# Design review: a minibinder for a Bacteroidota PIN-family toxin

This site posed the problem of covering a hydrophobic surface interspersed with charges of both signs. The target was a putative PIN-family toxin component of a Bacteroidota toxin-antitoxin system, and its helices presented aliphatic and aromatic side chains close to arginines and carboxylates, which are costly to bury without a partner.

Target sequence: MRIVIDTNLWISALFSYSLRQRLESIIGNEQIAILASDELLNEVKEVAQRPNLQKYVKPDLAALFLEVLSRRVDLIEVNSEVQVCRDPNDDFLLALCKDGKADLLITGDKDLLIIGAFENTKIVNLSSFEGILSG

Starting 82-residue minibinder: EEDEEEEEKKEEKVLKILKNFFKLFQKNDPNFSETSYERMRKKLRKEAEEVDDPEERDFLMLAVFLLFFAFQDFRRRRRRRR

The binder met the site with its first and third helices. Each variant was made from the current lead, the best design up to that point, and compared with it. Nothing was measured: structures and outcomes alike were computed predictions.

## M61E

Predicted affinity was essentially unaltered by M61E. Binder Met61, in the third helix, lay against target Tyr17, and glutamate kept that contact, suggesting that it did not require a hydrophobic side chain. The edit was not kept.

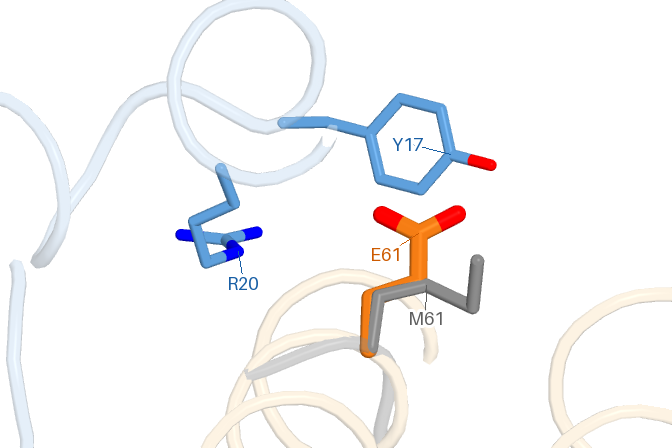
M61E is shown with the old side chain in gray, the new one in orange, and target Tyr17 and Arg20 in blue. Each close-up shows one of several predicted models, with close polar atoms joined by dashes; the text follows the consensus of the predictions, so the two can differ.

## R76N

Carrying R76N, the binder was predicted to bind less well than the current lead. Binder Arg76, late in the third helix, had formed a salt bridge with target Asp74 and, despite their like charges, rested against target Arg72 and hydrogen-bonded to its backbone. Asparagine only grazed target Glu30 and Arg72, apparently replacing little of what was lost, and was dropped.

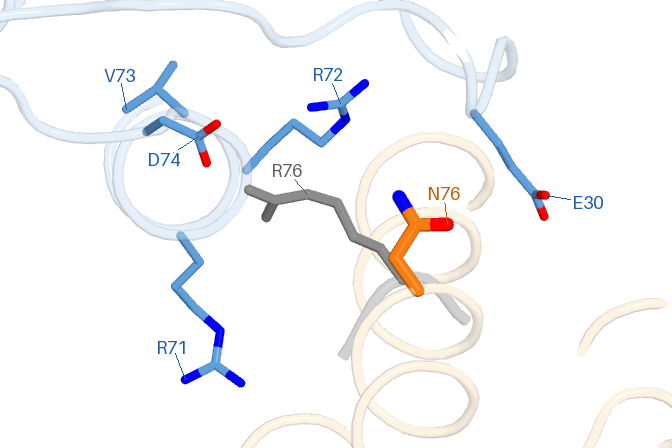
R76N is shown with target Glu30, Arg72 and Asp74.

## L66V

L66V seemed not to matter for predicted binding. Binder Leu66, in the third helix, touched target Leu61 and Phe65; valine kept both and added target Leu64. This hydrophobic patch appeared to accept either aliphatic shape, and leucine stayed.

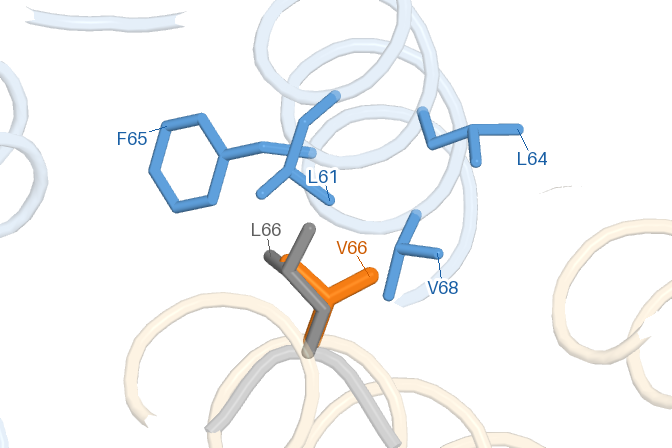
L66V is shown with target Leu61, Leu64, Phe65 and Val68.

## R76I

R76I improved predicted binding. Isoleucine gave up the arginine's links to target Arg72 and Asp74 and packed against target Glu30 instead, while binder Arg75 gained a hydrogen bond to the backbone of target Gly28.

Asparagine had also removed the positive charge beside target Arg72, so relief of repulsion could not be the whole explanation. More plausibly, isoleucine supplied compensating packing on the target loop, since even glutamate offers a nonpolar stem. This variant became the current lead.

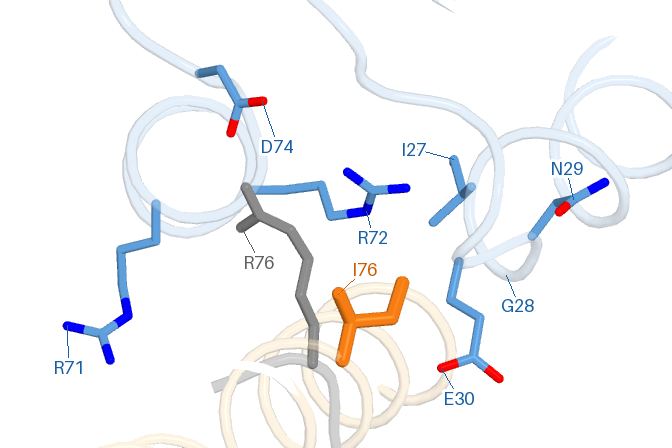
R76I is shown with target Gly28, Glu30, Arg72 and Asp74.

## F69L

With F69L, modelled binding worsened sharply. Binder Phe69, in the third helix, had reached target Trp10, Ile27, Phe65, Val68, Leu69 and Arg72. Leucine retained only target Ile27, Phe65 and Val68. Although hydrophobic, it probably lacked the length and flat face needed to fill this pocket, and phenylalanine was retained.

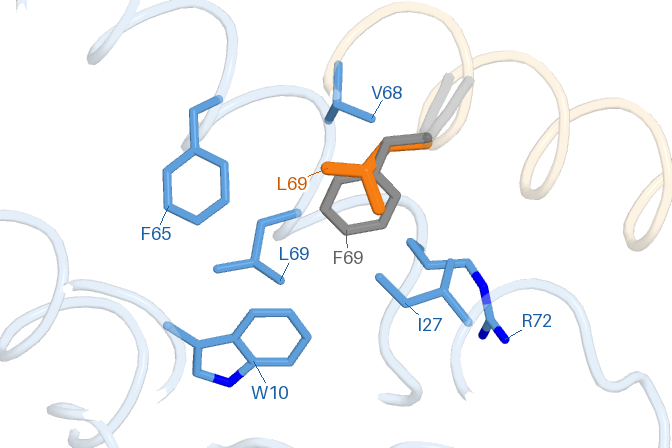
F69L is shown with target Trp10, Ile27, Phe65, Val68, Leu69 and Arg72.

## F65E and Q72L

Predicted affinity was severely compromised by F65E with Q72L. In the third helix, binder Phe65 had covered target Arg20, Glu24 and Ile27, and binder Gln72 had met target Ile27 and Gly28. The variant could not be placed reliably on the target and was discarded. A new carboxylate near target Glu24 was a plausible cause, but neither edit was tested alone.

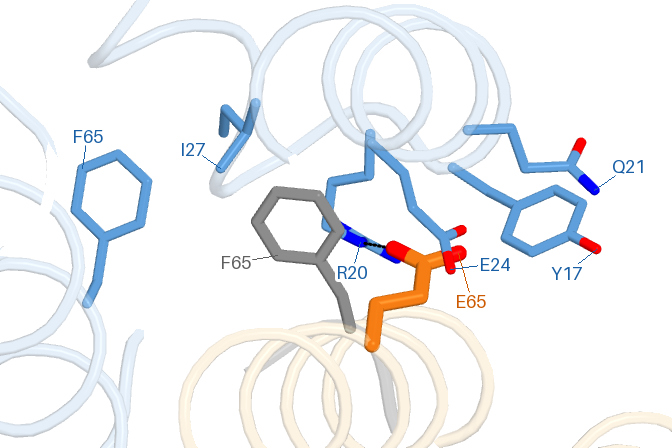
F65E is shown with target Arg20, Glu24 and Ile27.

## R77N

With R77N, the binder fell behind the current lead in predicted binding. Binder Arg77, in the third helix, had lain against target Arg71 despite their shared charge. Asparagine traded this for a hydrogen bond to that residue's backbone, and binder Gln26 also lost its packing there. The lost packing may have outweighed the relief of repulsion. Arginine stayed.

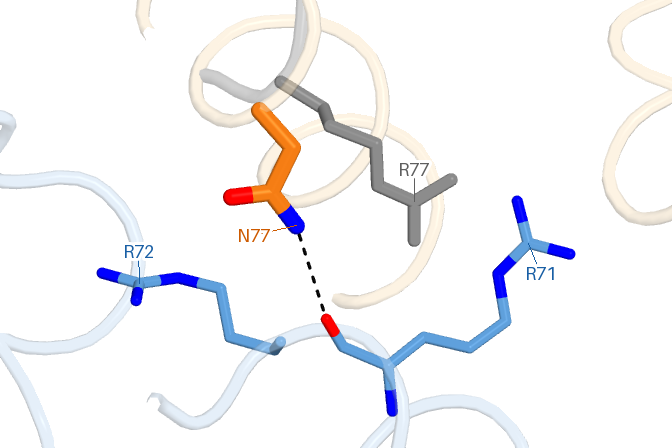
R77N is shown with target Arg71 and Arg72.

## D58Y

D58Y seemed to hurt modelled binding. Binder Asp58, early in the third helix, had only brushed target Arg20, whereas tyrosine hydrogen-bonded to the backbone of target Leu14. The contacts did not explain the decline, and the edit was dropped.

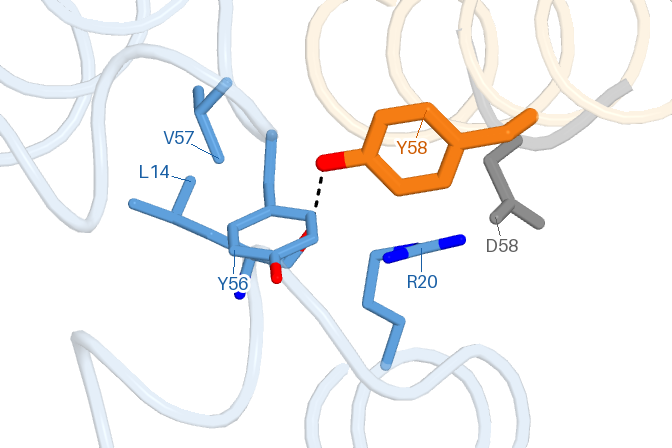
D58Y is shown with target Leu14, Arg20, Tyr56 and Val57.

## L18F and F65K

L18F with F65K greatly weakened predicted binding. Binder Leu18, in the first helix, had rested on target Leu64, and binder Phe65 on target Arg20, Glu24 and Ile27. No dependable complex emerged, and the pair was rejected. Both variants with a charge at binder position 65 had fared badly, consistent with a need for nonpolar cover there, although each carried another edit that might have contributed.

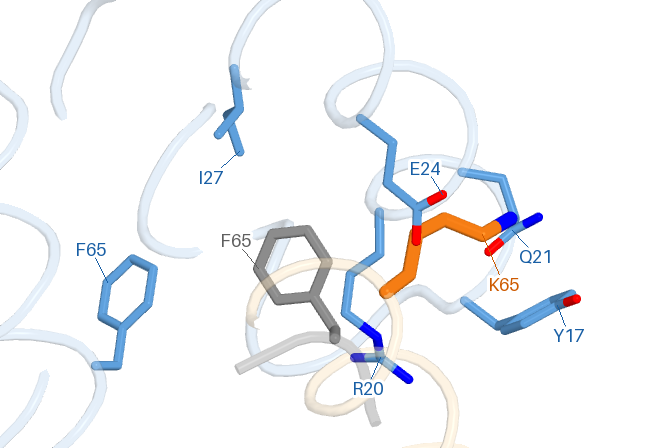
F65K is shown with target Arg20, Glu24 and Ile27, with the variant laid onto the earlier design's pose.

## F69Y

For F69Y, the predicted consequence was much worse binding. Tyrosine added only a hydroxyl to the binder ring seated among target Trp10, Ile27 and their neighbours, yet the binder's placement became uncertain. The pocket probably offered neither room nor a hydrogen-bond partner for that group. The current lead stood.

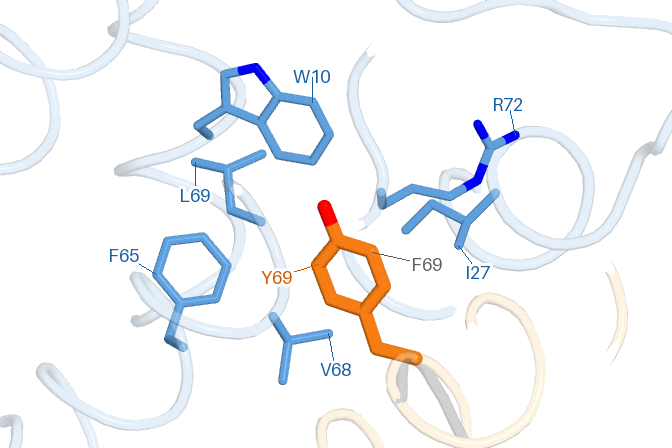
F69Y is shown with target Trp10, Ile27, Phe65, Val68, Leu69 and Arg72.

## F22L and F68V

Expected affinity stayed about level with F22L and F68V. In the first helix, binder Leu22 preserved the ring's contacts with target Leu64 and Val68. In the third, binder Val68 scarcely reached target Glu24, against which phenylalanine had packed. Neither ring appeared essential, though opposing effects could have cancelled. The pair was not carried forward.

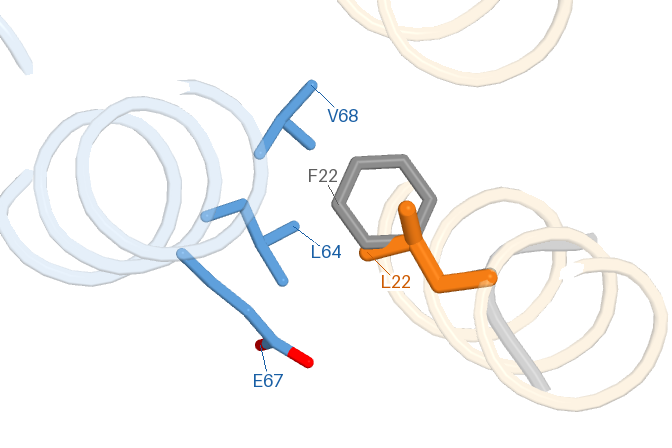
F22L is shown with target Leu64, Glu67 and Val68.

## L15V

Carrying L15V, the binder surpassed the current lead in predicted binding. Binder Leu15, in the first helix, had touched target Asp60 and Leu61; valine kept only the former. Meanwhile binder Phe22 gained contact with target Glu67, and binder Ile76 with target Gly28. The shorter side chain may have let the helices settle more favorably. L15V joined R76I in the current lead.

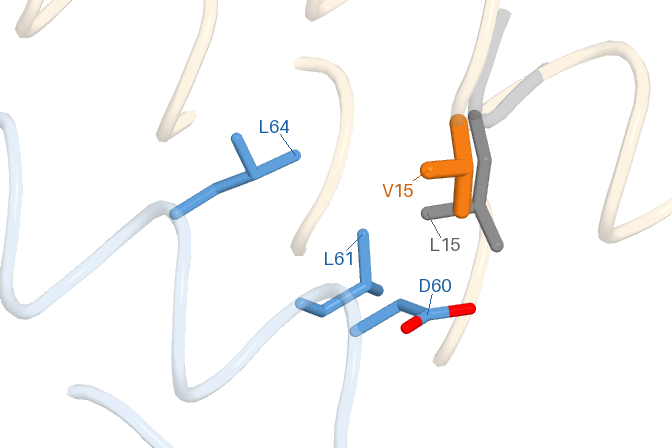
L15V is shown with target Asp60, Leu61 and Leu64.

## E56L and F68Y

E56L with F68Y strengthened computed binding. Binder position 56, in the third helix, made no persistent target contact before or after. Binder Tyr68 kept the packing against target Glu24 and added a hydrogen bond to its backbone. A hydroxyl plausibly suited this polar spot, but its effect could not be separated from an indirect one of E56L. Both edits entered the current lead.

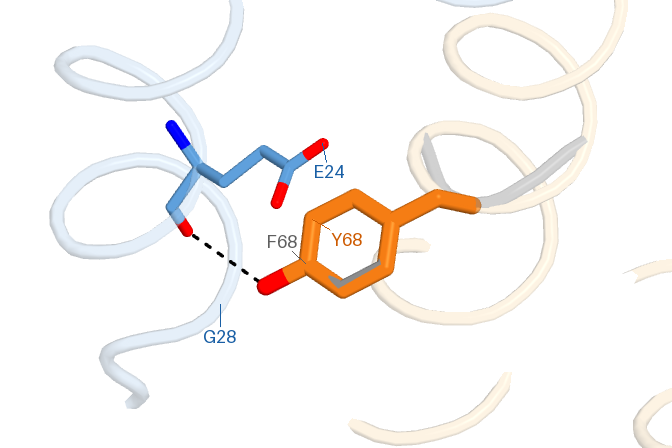
F68Y is shown with target Glu24 and Gly28.

## F59M and R79M

Under F59M and R79M, both in the third helix, predicted binding worsened. Binder Phe59 had spanned target Lys58 and Leu61, while methionine reached only the leucine. Binder Met79 still touched target Glu30 but could not reproduce arginine's salt bridge. Either loss might have been responsible, and neither edit was kept.

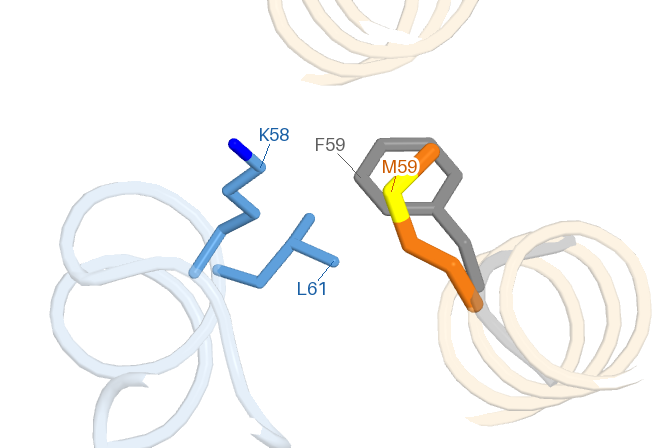
F59M is shown with target Lys58 and Leu61.

## M61E and F69I

Modelled affinity was compromised by M61E with F69I. Binder Glu61 again preserved the contact with target Tyr17, but binder Ile69 lost the ring's contacts with target Trp10 and Leu69. Because M61E had been neutral in the starting design, an underfilled pocket was the likelier cause. The pair was set aside.

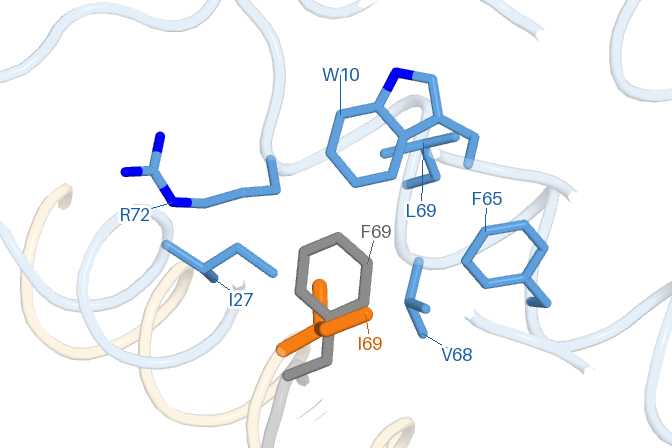
F69I, from the paired variant, is shown with target Trp10, Ile27, Leu69 and Arg72.

## F69I

Carrying F69I alone, the binder was also predicted to bind more weakly than the current lead. Isoleucine again touched target Ile27, Phe65, Val68 and Arg72 while missing Trp10 and Leu69, so this edit sufficed for a decline and was dropped. The penalty was milder than leucine's, perhaps because contact with target Arg72 survived, although the two were tried in different leads.

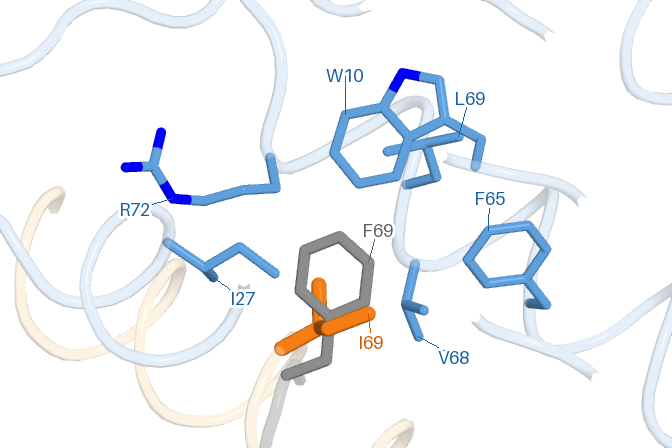
F69I is shown with target Trp10, Ile27, Phe65, Val68, Leu69 and Arg72.

## Q72H

Q72H appeared to harm predicted binding. Binder Gln72 and its histidine replacement both lay against target Gly28, and no other contact changed, leaving the result unexplained. Glutamine stayed.

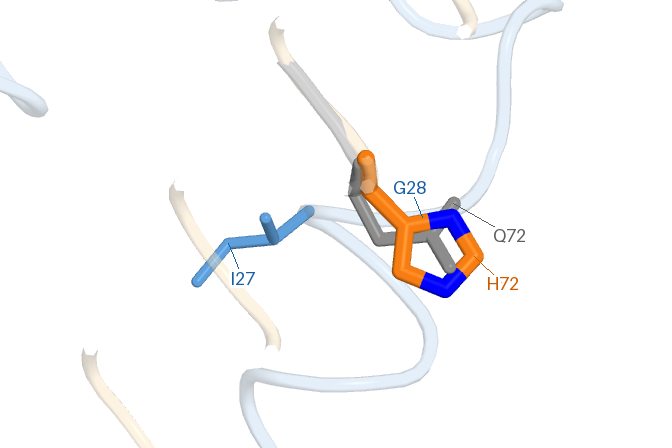
Q72H is shown with target Ile27 and Gly28.

## F25Q

F25Q weakened modelled binding. Binder Phe25, in the first helix, had no consistent target contact, and glutamine merely skimmed target Arg71. The interface gave no clear reason for the loss; the ring may instead have supported the binder's own fold. The edit was not adopted.

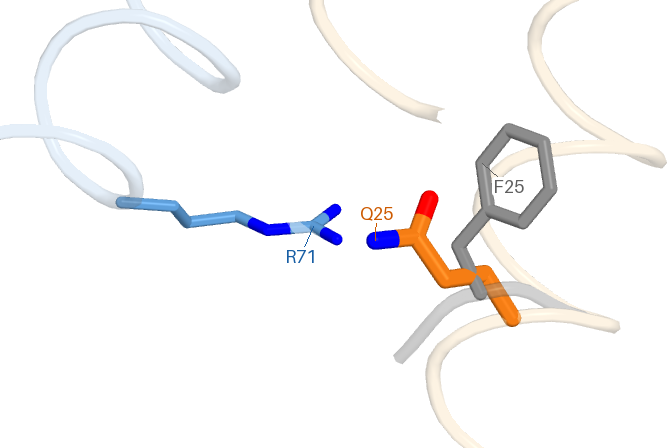
F25Q is shown with target Arg71.

## D73A

With D73A, predicted binding declined. Binder Asp73, in the third helix, had packed against target Arg71 and Arg72 and formed a salt bridge with the former. Alanine kept the packing but lost the bridge, suggesting that negative charge was valuable beside these arginines. Aspartate was retained.

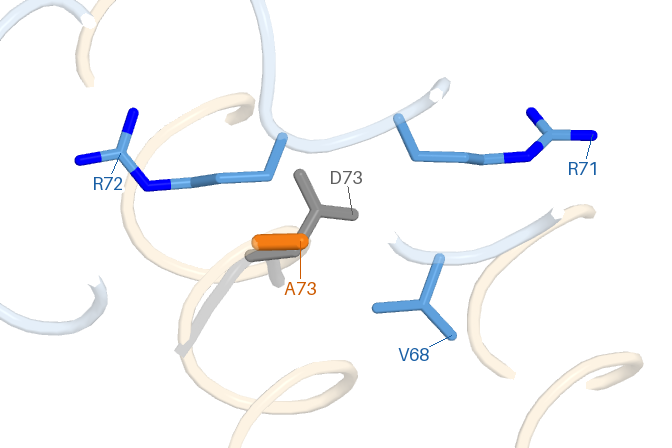
D73A is shown with target Val68, Arg71 and Arg72.

## The design with L15V, E56L, F68Y and R76I

The best design overall carried L15V, E56L, F68Y and R76I. It was predicted to bind far better than the starting design, and its interface was modelled with confidence.

Final sequence: EEDEEEEEKKEEKVVKILKNFFKLFQKNDPNFSETSYERMRKKLRKEAEEVDDPELRDFLMLAVFLLYFAFQDFRIRRRRRR

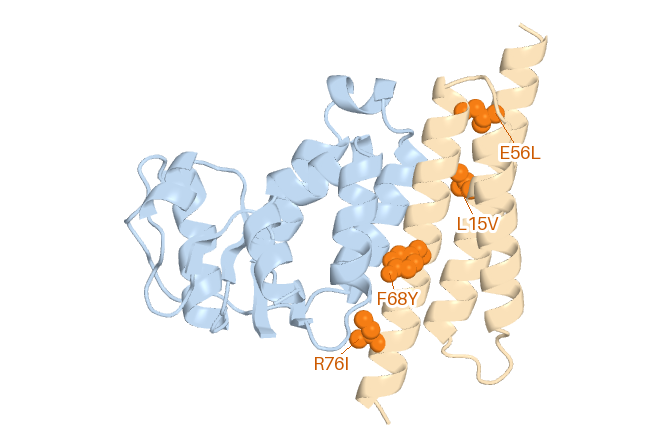
The final complex is shown with the target in pale blue, the binder in pale orange, and the side chains changed by L15V, E56L, F68Y and R76I as orange spheres.

## What this target wanted from a binder

The predictions most clearly favored phenylalanine at binder position 69, reaching target Trp10 and Leu69 in the hydrophobic pocket. Leucine, isoleucine and tyrosine all did worse. Around it, binder Phe59, Leu62, Phe65 and Leu66 extended the nonpolar face, while binder Leu18 and Phe22 covered target Leu64 from the first helix. Smaller hydrophobic residues were tolerated at binder position 66 and, within a paired variant, at 22, and valine was preferred to leucine at 15.

At the rim, the favored design paired binder Asp73 with target Arg71, a salt bridge supported by a single-edit comparison. It also paired binder Glu11 with target Lys58, binder Arg75 and Arg79 with target Glu30, and binder Arg80 with target Asp74. Isoleucine at binder position 76 did better than either arginine or asparagine. Binder Tyr68, hydrogen-bonded to the backbone of target Glu24, was favored in combination with binder Leu56.

The predictions argued against shrinking or hydroxylating binder Phe69 and, on the evidence of paired edits, against a charge at binder position 65 or methionines at both 59 and 79. They also disfavored F25Q, D58Y, Q72H, D73A and R77N. An added hydrogen bond or a removed like-charge pair did not by itself ensure better predicted binding.